# Designing a minibinder against sporulation protein YqfC

The target is sporulation protein YqfC, from the Terrabacteria group.

Target sequence: MLNVIDNALRDKNYYVCLYDNCVYIYNYEVIISFGKSSIALKACDKKICISGNDLKIKKLMTKELLIEGDIKSVKYE

Starting binder: GNQEEIEEIEQKMMFILIQINRYADDEEERQINRLLRRAYRAAEKGDKKALKKVARSVARLIRRIARKSKGSKALRKLERKIEKLAQ

Predicted complex (target, then binder):
């Protein structure tokens, strides 16, 4: 388990990690949509939109998603 | 064009794979990831025939998962979607 400051002080059960050309999503509730330029998901009753170019699934696991691509932004909606 | 159709099939297939993974056991999850890589490879080569072959394999996997799962109505909808892609 990643202990990124105790899951942001234990009040949130999800996180989005940005790396060079990758985004890792942990403990999402549902993926609303997925495309080459954007991913929309729901976590803790919030909608999160990840925008980028040439987005591809690198690895798909139970409630974990590793996306490869040119990431432009991560926004709440 | 052919490239646009390939990209559309690829995108829709990836979304379906994401959706069915919530019902998959560990072995099925591994198979999902193998199918995912095969689909990307076929699309990169512009090989629509191979991509549709992957779609048919996804359909078979959905049917297997659906036999074991309480989410069979949702999985049946996803099966219909993937079968359209495989036509």

Every structure and outcome below was predicted by a model, and none has been checked in the lab.

## 1. Q11I/F15M/Q31S/E44D

In the binder's first helix, Q11 lay against target G35, and F15 covered target I31, I32 and S33. Q31 and E44, in the second helix, had no lasting contacts. Mutating all four gave a better predicted binder, which became the parent.

I11 now met target K36, M15 reached target F34 while keeping I31 and S33, and D44 formed a salt bridge with target K56. S31 stayed out of contact. The charge pair and the rearranged nonpolar contacts may both have helped, but neither was tried alone.

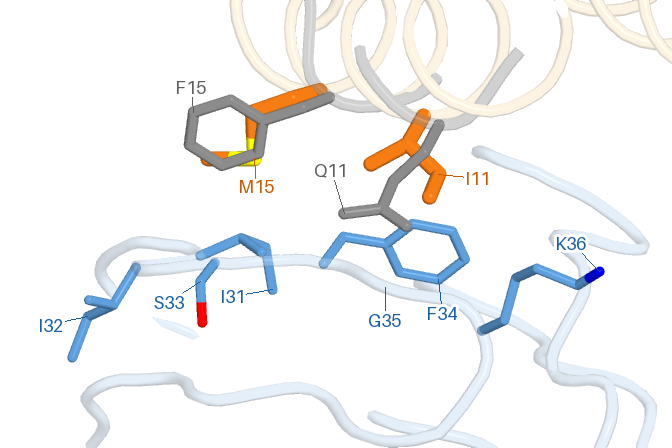
F15M and Q11I beside target I31 through K36, with old side chains gray, new ones orange and target residues blue. The close-ups each come from a single predicted structure, whose polar contacts are dashed; the text follows the consensus of the predictions, so the two can differ.

## 2. N21V/S69R

Binder N21, in the first helix, rested on target L60 and hydrogen-bonded to the backbone of target M61. S69 sat in a loop without steady contacts. Computed binding went up with this pair, and both mutations were carried forward.

V21 lay against target L60 and M61, with a backbone hydrogen bond to target T62. Since R69 still made no steady contact, the likelier explanation is that a small hydrophobic side chain suited these nonpolar neighbors.

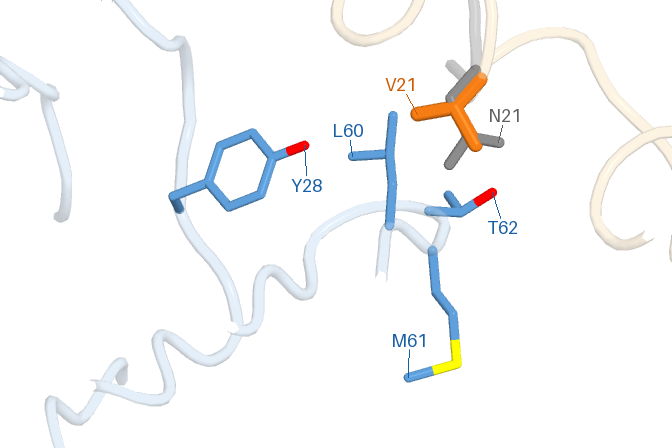
N21V with target Y28, L60, M61 and T62.

## 3. E7D/L36W

E7, early in the binder's first helix, only grazed target K36, while L36 in the second helix sat against target I57. The variant was far less likely to bind, by the model, and the parent stayed.

No reliable complex emerged, leaving no new contacts to read. Tryptophan may have been too bulky beside target I57, though E7D could have contributed.

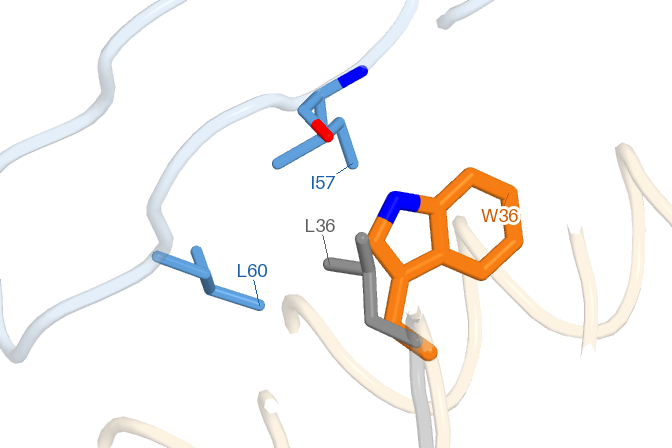
L36W near target I57 and L60, with the variant overlaid on the parent's pose.

## 4. V21L/Y40F

Binder V21 touched target L60 and M61. Y40, in the second helix, lay across target K56 and I57 and hydrogen-bonded to the I57 backbone. These conservative mutations were predicted to weaken binding sharply and were dropped.

The model could not place the binder with confidence. Phenylalanine lacks tyrosine's hydrogen-bonding hydroxyl, and leucine reaches farther than valine, so either could have disturbed the fit.

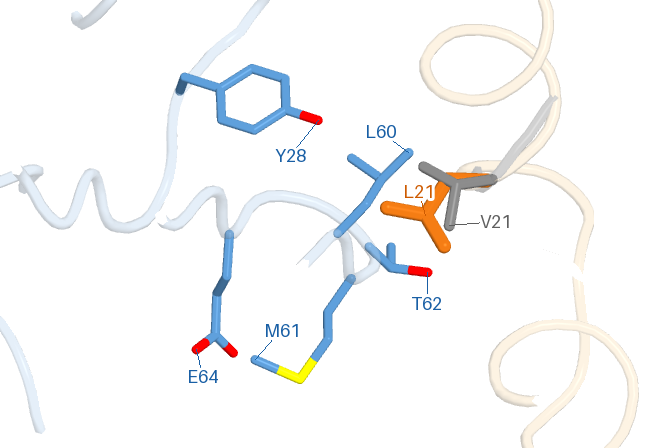
V21L among target Y28, L60, M61, T62 and E64, superimposed on the parent's pose.

## 5. I11L/N33E

In the parent, I11 brushed target F34 and K36, and second-helix N33 hydrogen-bonded to the backbone of target L60. The double mutant was a poorer predicted binder and was not kept.

L11 settled against target F34 and G35, and binder L36 gained contact with target L60. E33 traded the backbone bond for a salt bridge to target K59, but binder R37 also came close to that lysine. The lost bond and the neighboring positive charges may have outweighed the gains.

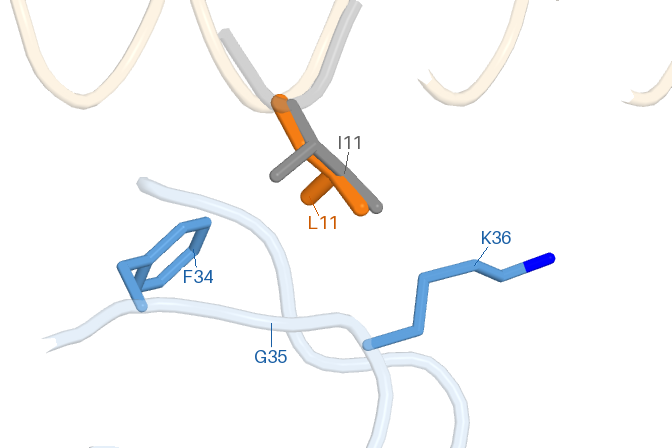
I11L next to target F34, G35 and K36.

## 6. E7Y/M15V

Binder E7 skimmed target K36, and M15 lay against target S33 and F34. With tyrosine and valine there, computed binding went down, so the parent stood.

Y7 leaned on target K36 and hydrogen-bonded to its backbone, and binder I11 and L36 gained nonpolar contacts. V15, however, hardly reached target F34. Its short, branched side chain, which also favors helices less than methionine, may have been the cost, but the contacts alone don't explain the decline.

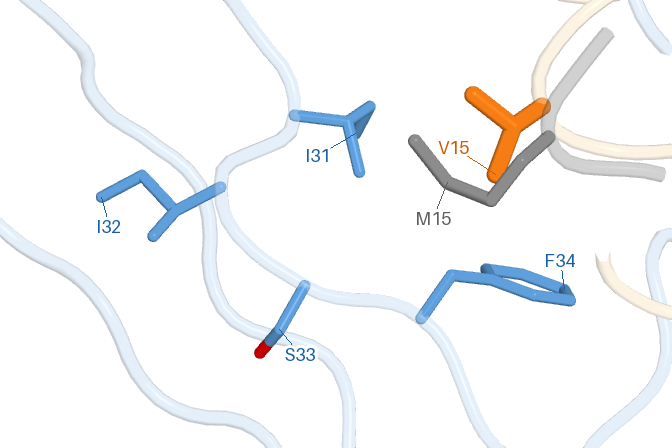
M15V alongside target I31, I32, S33 and F34.

## 7. I18L/Y40L

I18, in the binder's first helix, nestled among target I31, F34, I57 and L60. Y40 held target K56 and I57. Leucine at both positions made a much poorer predicted binder, which was discarded.

The binding pose became uncertain. Leucine at 40 offers neither a ring nor a hydroxyl, and at 18 its different branching may have fitted the hydrophobic patch less well.

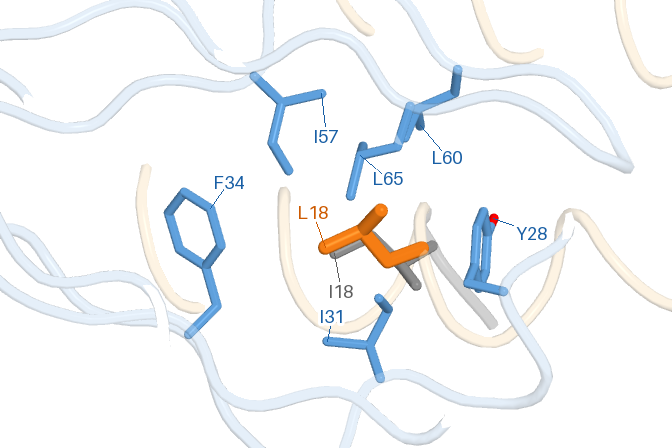
I18L amid target Y28, I31, F34, I57, L60 and L65.

## 8. E29L/L36F/Y40H/D44Y

These mutations ran along the binder's second helix. E29 touched target M61 and hydrogen-bonded to the target T62 backbone, L36 and Y40 met target I57, and D44 paired with target K56. Computed binding fell steeply, and the parent was retained.

No dependable pose was found. Removing both acids while changing both residues against target I57 probably disrupted too much of this face, with no single culprit identifiable.

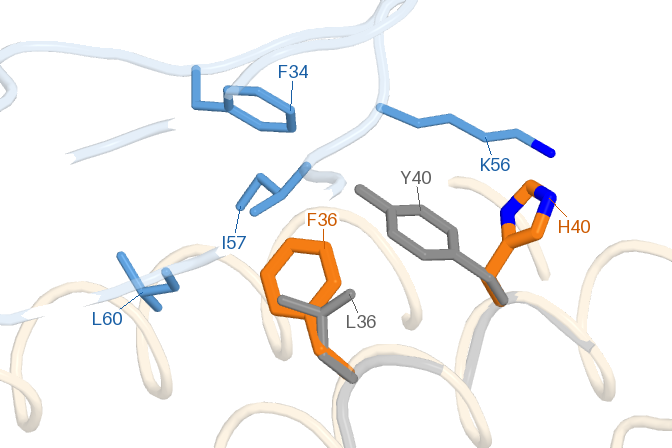
Y40H and L36F near target F34, K56, I57 and L60, overlaid on the parent's pose.

## 9. M14F/R22K/N33L/L36K

In the first helix, binder M14 contacted target F34 and I57, and R22 just reached target T62. In the second, N33 bonded to the target L60 backbone and L36 touched target I57. The model rated this variant far less likely to bind, and it was set aside.

Its placement was unresolved. Plausibly the chemistry was mismatched: leucine at 33 cannot make a side-chain hydrogen bond, while lysine at 36 brings charge to a hydrophobic contact.

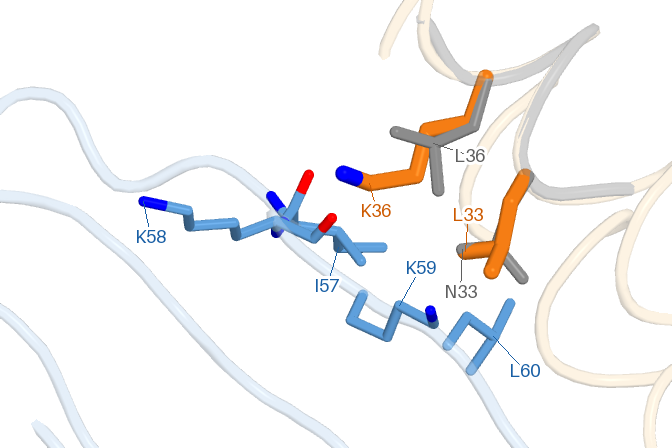
L36K and N33L beside target I57, K58, K59 and L60, superimposed on the parent's pose.

## 10. E7D/I18R/V21I/D44N

Binder I18 and V21 covered the hydrophobic surface around target L60, D44 paired with target K56, and E7 lightly touched target K36. The combination was predicted to weaken binding greatly and was not adopted.

The binder docked differently. R18 lay against target F34, I39 and I57, hydrogen-bonding to the backbone at target G35, K36, S38 and L55. I21 moved to target F34, and neither D7 nor N44 held a contact. Arginine probably could not sit in the original hydrophobic site, and its new bonds did not compensate.

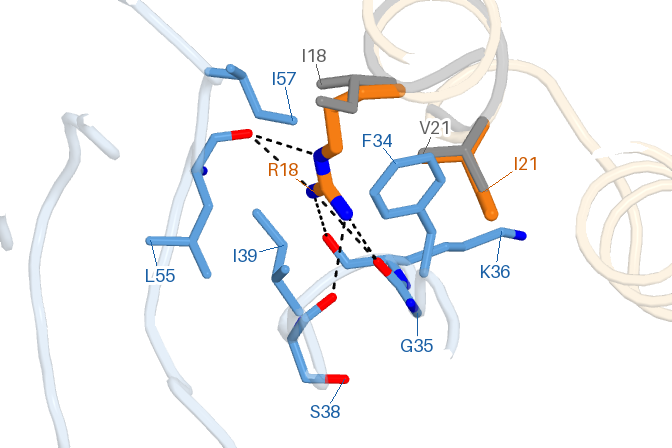
I18R and V21I with target F34, G35, K36, S38, I39, L55 and I57, the old binder overlaid on the new pose.

## 11. V21S/A24R/L36R/Y40S

Binder V21 rested on target L60 and M61, loop residue A24 grazed target T62, and L36 and Y40 adjoined target I57. The result was a far poorer predicted binder, leaving the parent unchanged.

The model settled on no convincing arrangement. Polar or charged replacements at 21, 36 and 40 likely stripped away much of the hydrophobic interface.

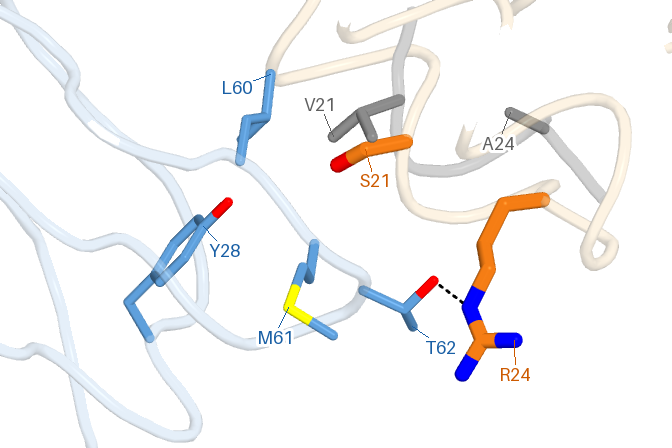
V21S and A24R near target Y28, L60, M61 and T62.

## 12. I11Q/N33Y

Binder I11 made light contact with target F34 and K36, and N33 bonded to the target L60 backbone. Restoring the original glutamine and adding tyrosine sent computed binding far down, so neither was kept.

Q11 touched target F34 and G35 and hydrogen-bonded to the F34 backbone, and binder M15, E29 and L36 gained contacts. Y33 lay on target K59 without the bond to L60. Glutamate had lost that same bond in step 5, suggesting that asparagine's short amide mattered, although position 11 changed both times.

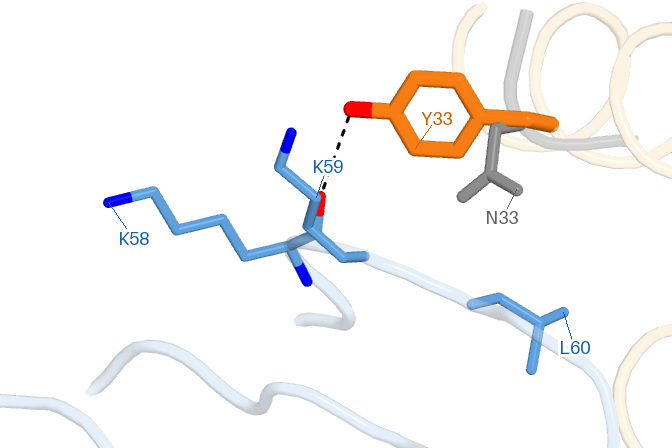
N33Y beside target K58, K59 and L60.

## 13. I18F/E29D

Binder I18 sat among target I31, F34, I57 and L60, while E29 touched target M61 and bonded to the target T62 backbone. This pair made binding much less likely, by the model, and was dropped.

F18 kept the same neighbors, but D29 lost the hydrogen bond and scarcely reached target M61. Aspartate was probably too short. The larger ring at 18 may also have fitted poorly, though its contacts don't show that.

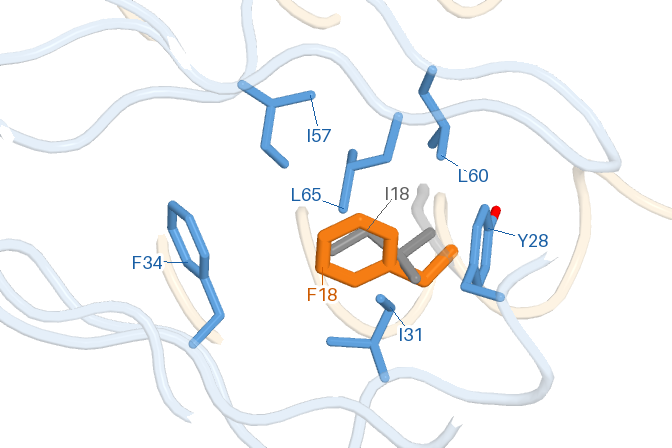
I18F surrounded by target Y28, I31, F34, I57, L60 and L65.

## 14. M14V/M15K/S31A/K49R

Binder M14 touched target F34 and I57, and M15 touched target S33 and F34. S31 and third-helix K49 had no steady partners. Computed binding was essentially unchanged, and the parent remained.

V14 kept only target F34, K15 just brushed it, and A31 and R49 stayed uninvolved. Apparently the lost methionine contacts were dispensable, unless another change offset them.

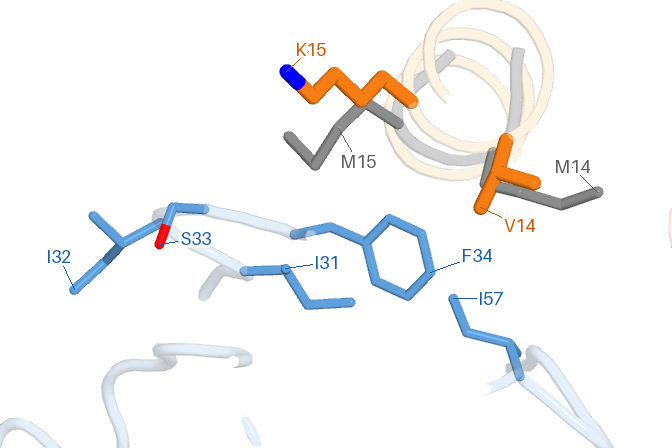
M14V and M15K with target I31, I32, S33, F34 and I57.

## 15. M15R/A42S

Binder M15 lay on target S33 and F34, whereas second-helix A42 had no lasting target contact. These mutations were predicted to strengthen binding, and the variant became the parent.

R15 hydrogen-bonded to the target F34 backbone. Binder I11 settled onto target F34 and G35, and E29 added a hydrogen bond to target T62. S42 remained out of contact, so the likelier contributor was arginine, whose long side chain can donate hydrogen bonds to exposed backbone carbonyls.

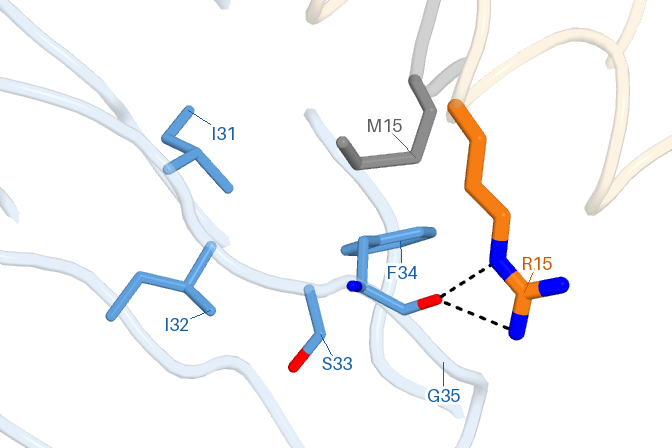
M15R alongside target I31, I32, S33, F34 and G35.

## 16. L17Y/A24T/N33E/L36A

Binder L17, in the first helix, and A24 only skimmed target L60 and T62, respectively. N33 bonded to the target L60 backbone, and L36 met target I57. The variant was a much poorer predicted binder and went no further.

No trustworthy pose remained. N33E had retained one in step 5, so the additional changes probably mattered, perhaps especially the gap alanine would leave beside target I57.

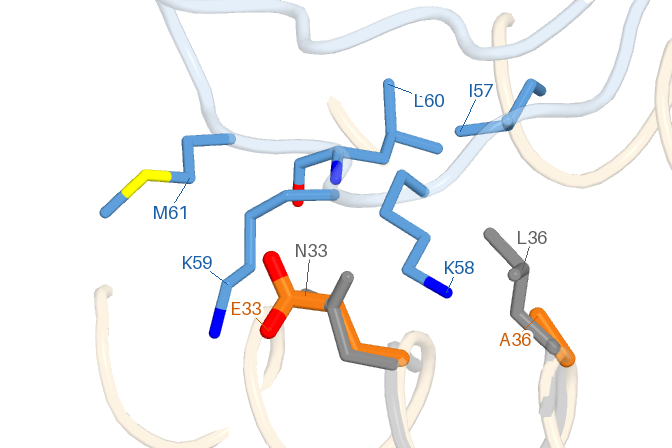
N33E and L36A near target I57 through M61, overlaid on the parent's pose.

## 17. I18A/E29L/I32P/Y40F

Binder I18 filled the hydrophobic patch, E29 bonded to target T62, second-helix I32 grazed target L60, and Y40 bonded to the target I57 backbone. Computed binding dropped heavily, and the parent was kept.

A18 reached only target I31. L29 and F40 retained nonpolar contacts but lost their hydrogen bonds, while P32 lost contact and may have distorted its helix. Binder V21 lost target M61. Binder D26 picked up target M61 and T62, apparently too little to offset these losses.

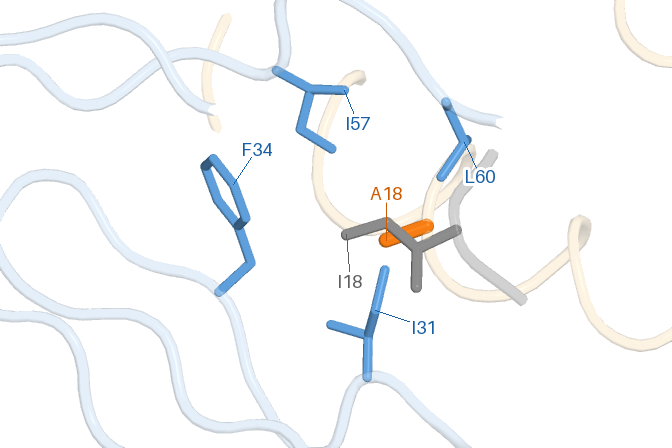
I18A with target I31, F34, I57 and L60.

## 18. R15K/L36A

Binder R15 hydrogen-bonded to the target F34 backbone, and L36 sat against target I57. The pair was predicted to weaken binding severely and was not carried forward.

The model gave no reliable placement. Lysine at 15 had been tolerated in step 14, which points toward L36A. Every variant that replaced L36 lost a well-defined pose, although each carried other mutations too.

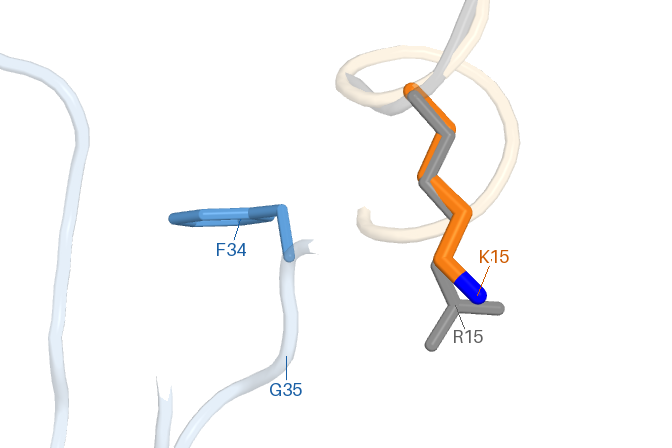
R15K beside target F34 and G35, superimposed on the parent's pose.

## The final design and what YqfC wants

The best design came from step 15 and carried Q11I/F15R/N21V/Q31S/A42S/E44D/S69R relative to the start. It was a far better predicted binder than the starting design, with a confidently modelled interface.

Final binder: GNQEEIEEIEIKMMRILIQIVRYADDEEERSINRLLRRAYRSADKGDKKALKKVARSVARLIRRIARKRKGSKALRKLERKIEKLAQ

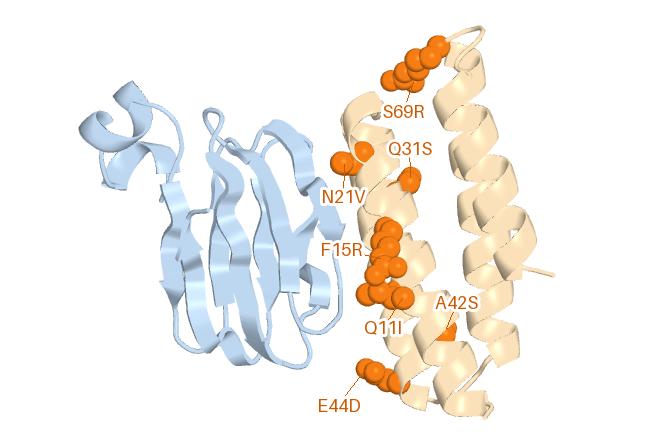
The final complex, with the target pale blue, the binder pale orange and side chains that differ from the start as orange spheres.

The predictions favor a closely fitted hydrophobic center over target I31, F34, I57 and L60, supplied by binder I18 and L36, with a compact V21 against target L60 and M61. Variants with larger, smaller or charged residues at 18 or 36 all fared much worse, though none changed those positions alone.

Around that center, the model favors side chains that hydrogen-bond to the target's backbone: binder R15 to F34, Y40 to I57, N33 to L60 and E29 to T62. Binder D44 adds a salt bridge to target K56. Binder I11 and M14 provide nonpolar contact near target F34, and position 14 appears to tolerate valine.

By these predictions, avoid charge or size changes in the center, removing the Y40 hydroxyl, shortening E29, or trading the N33 backbone bond for contact with target K59.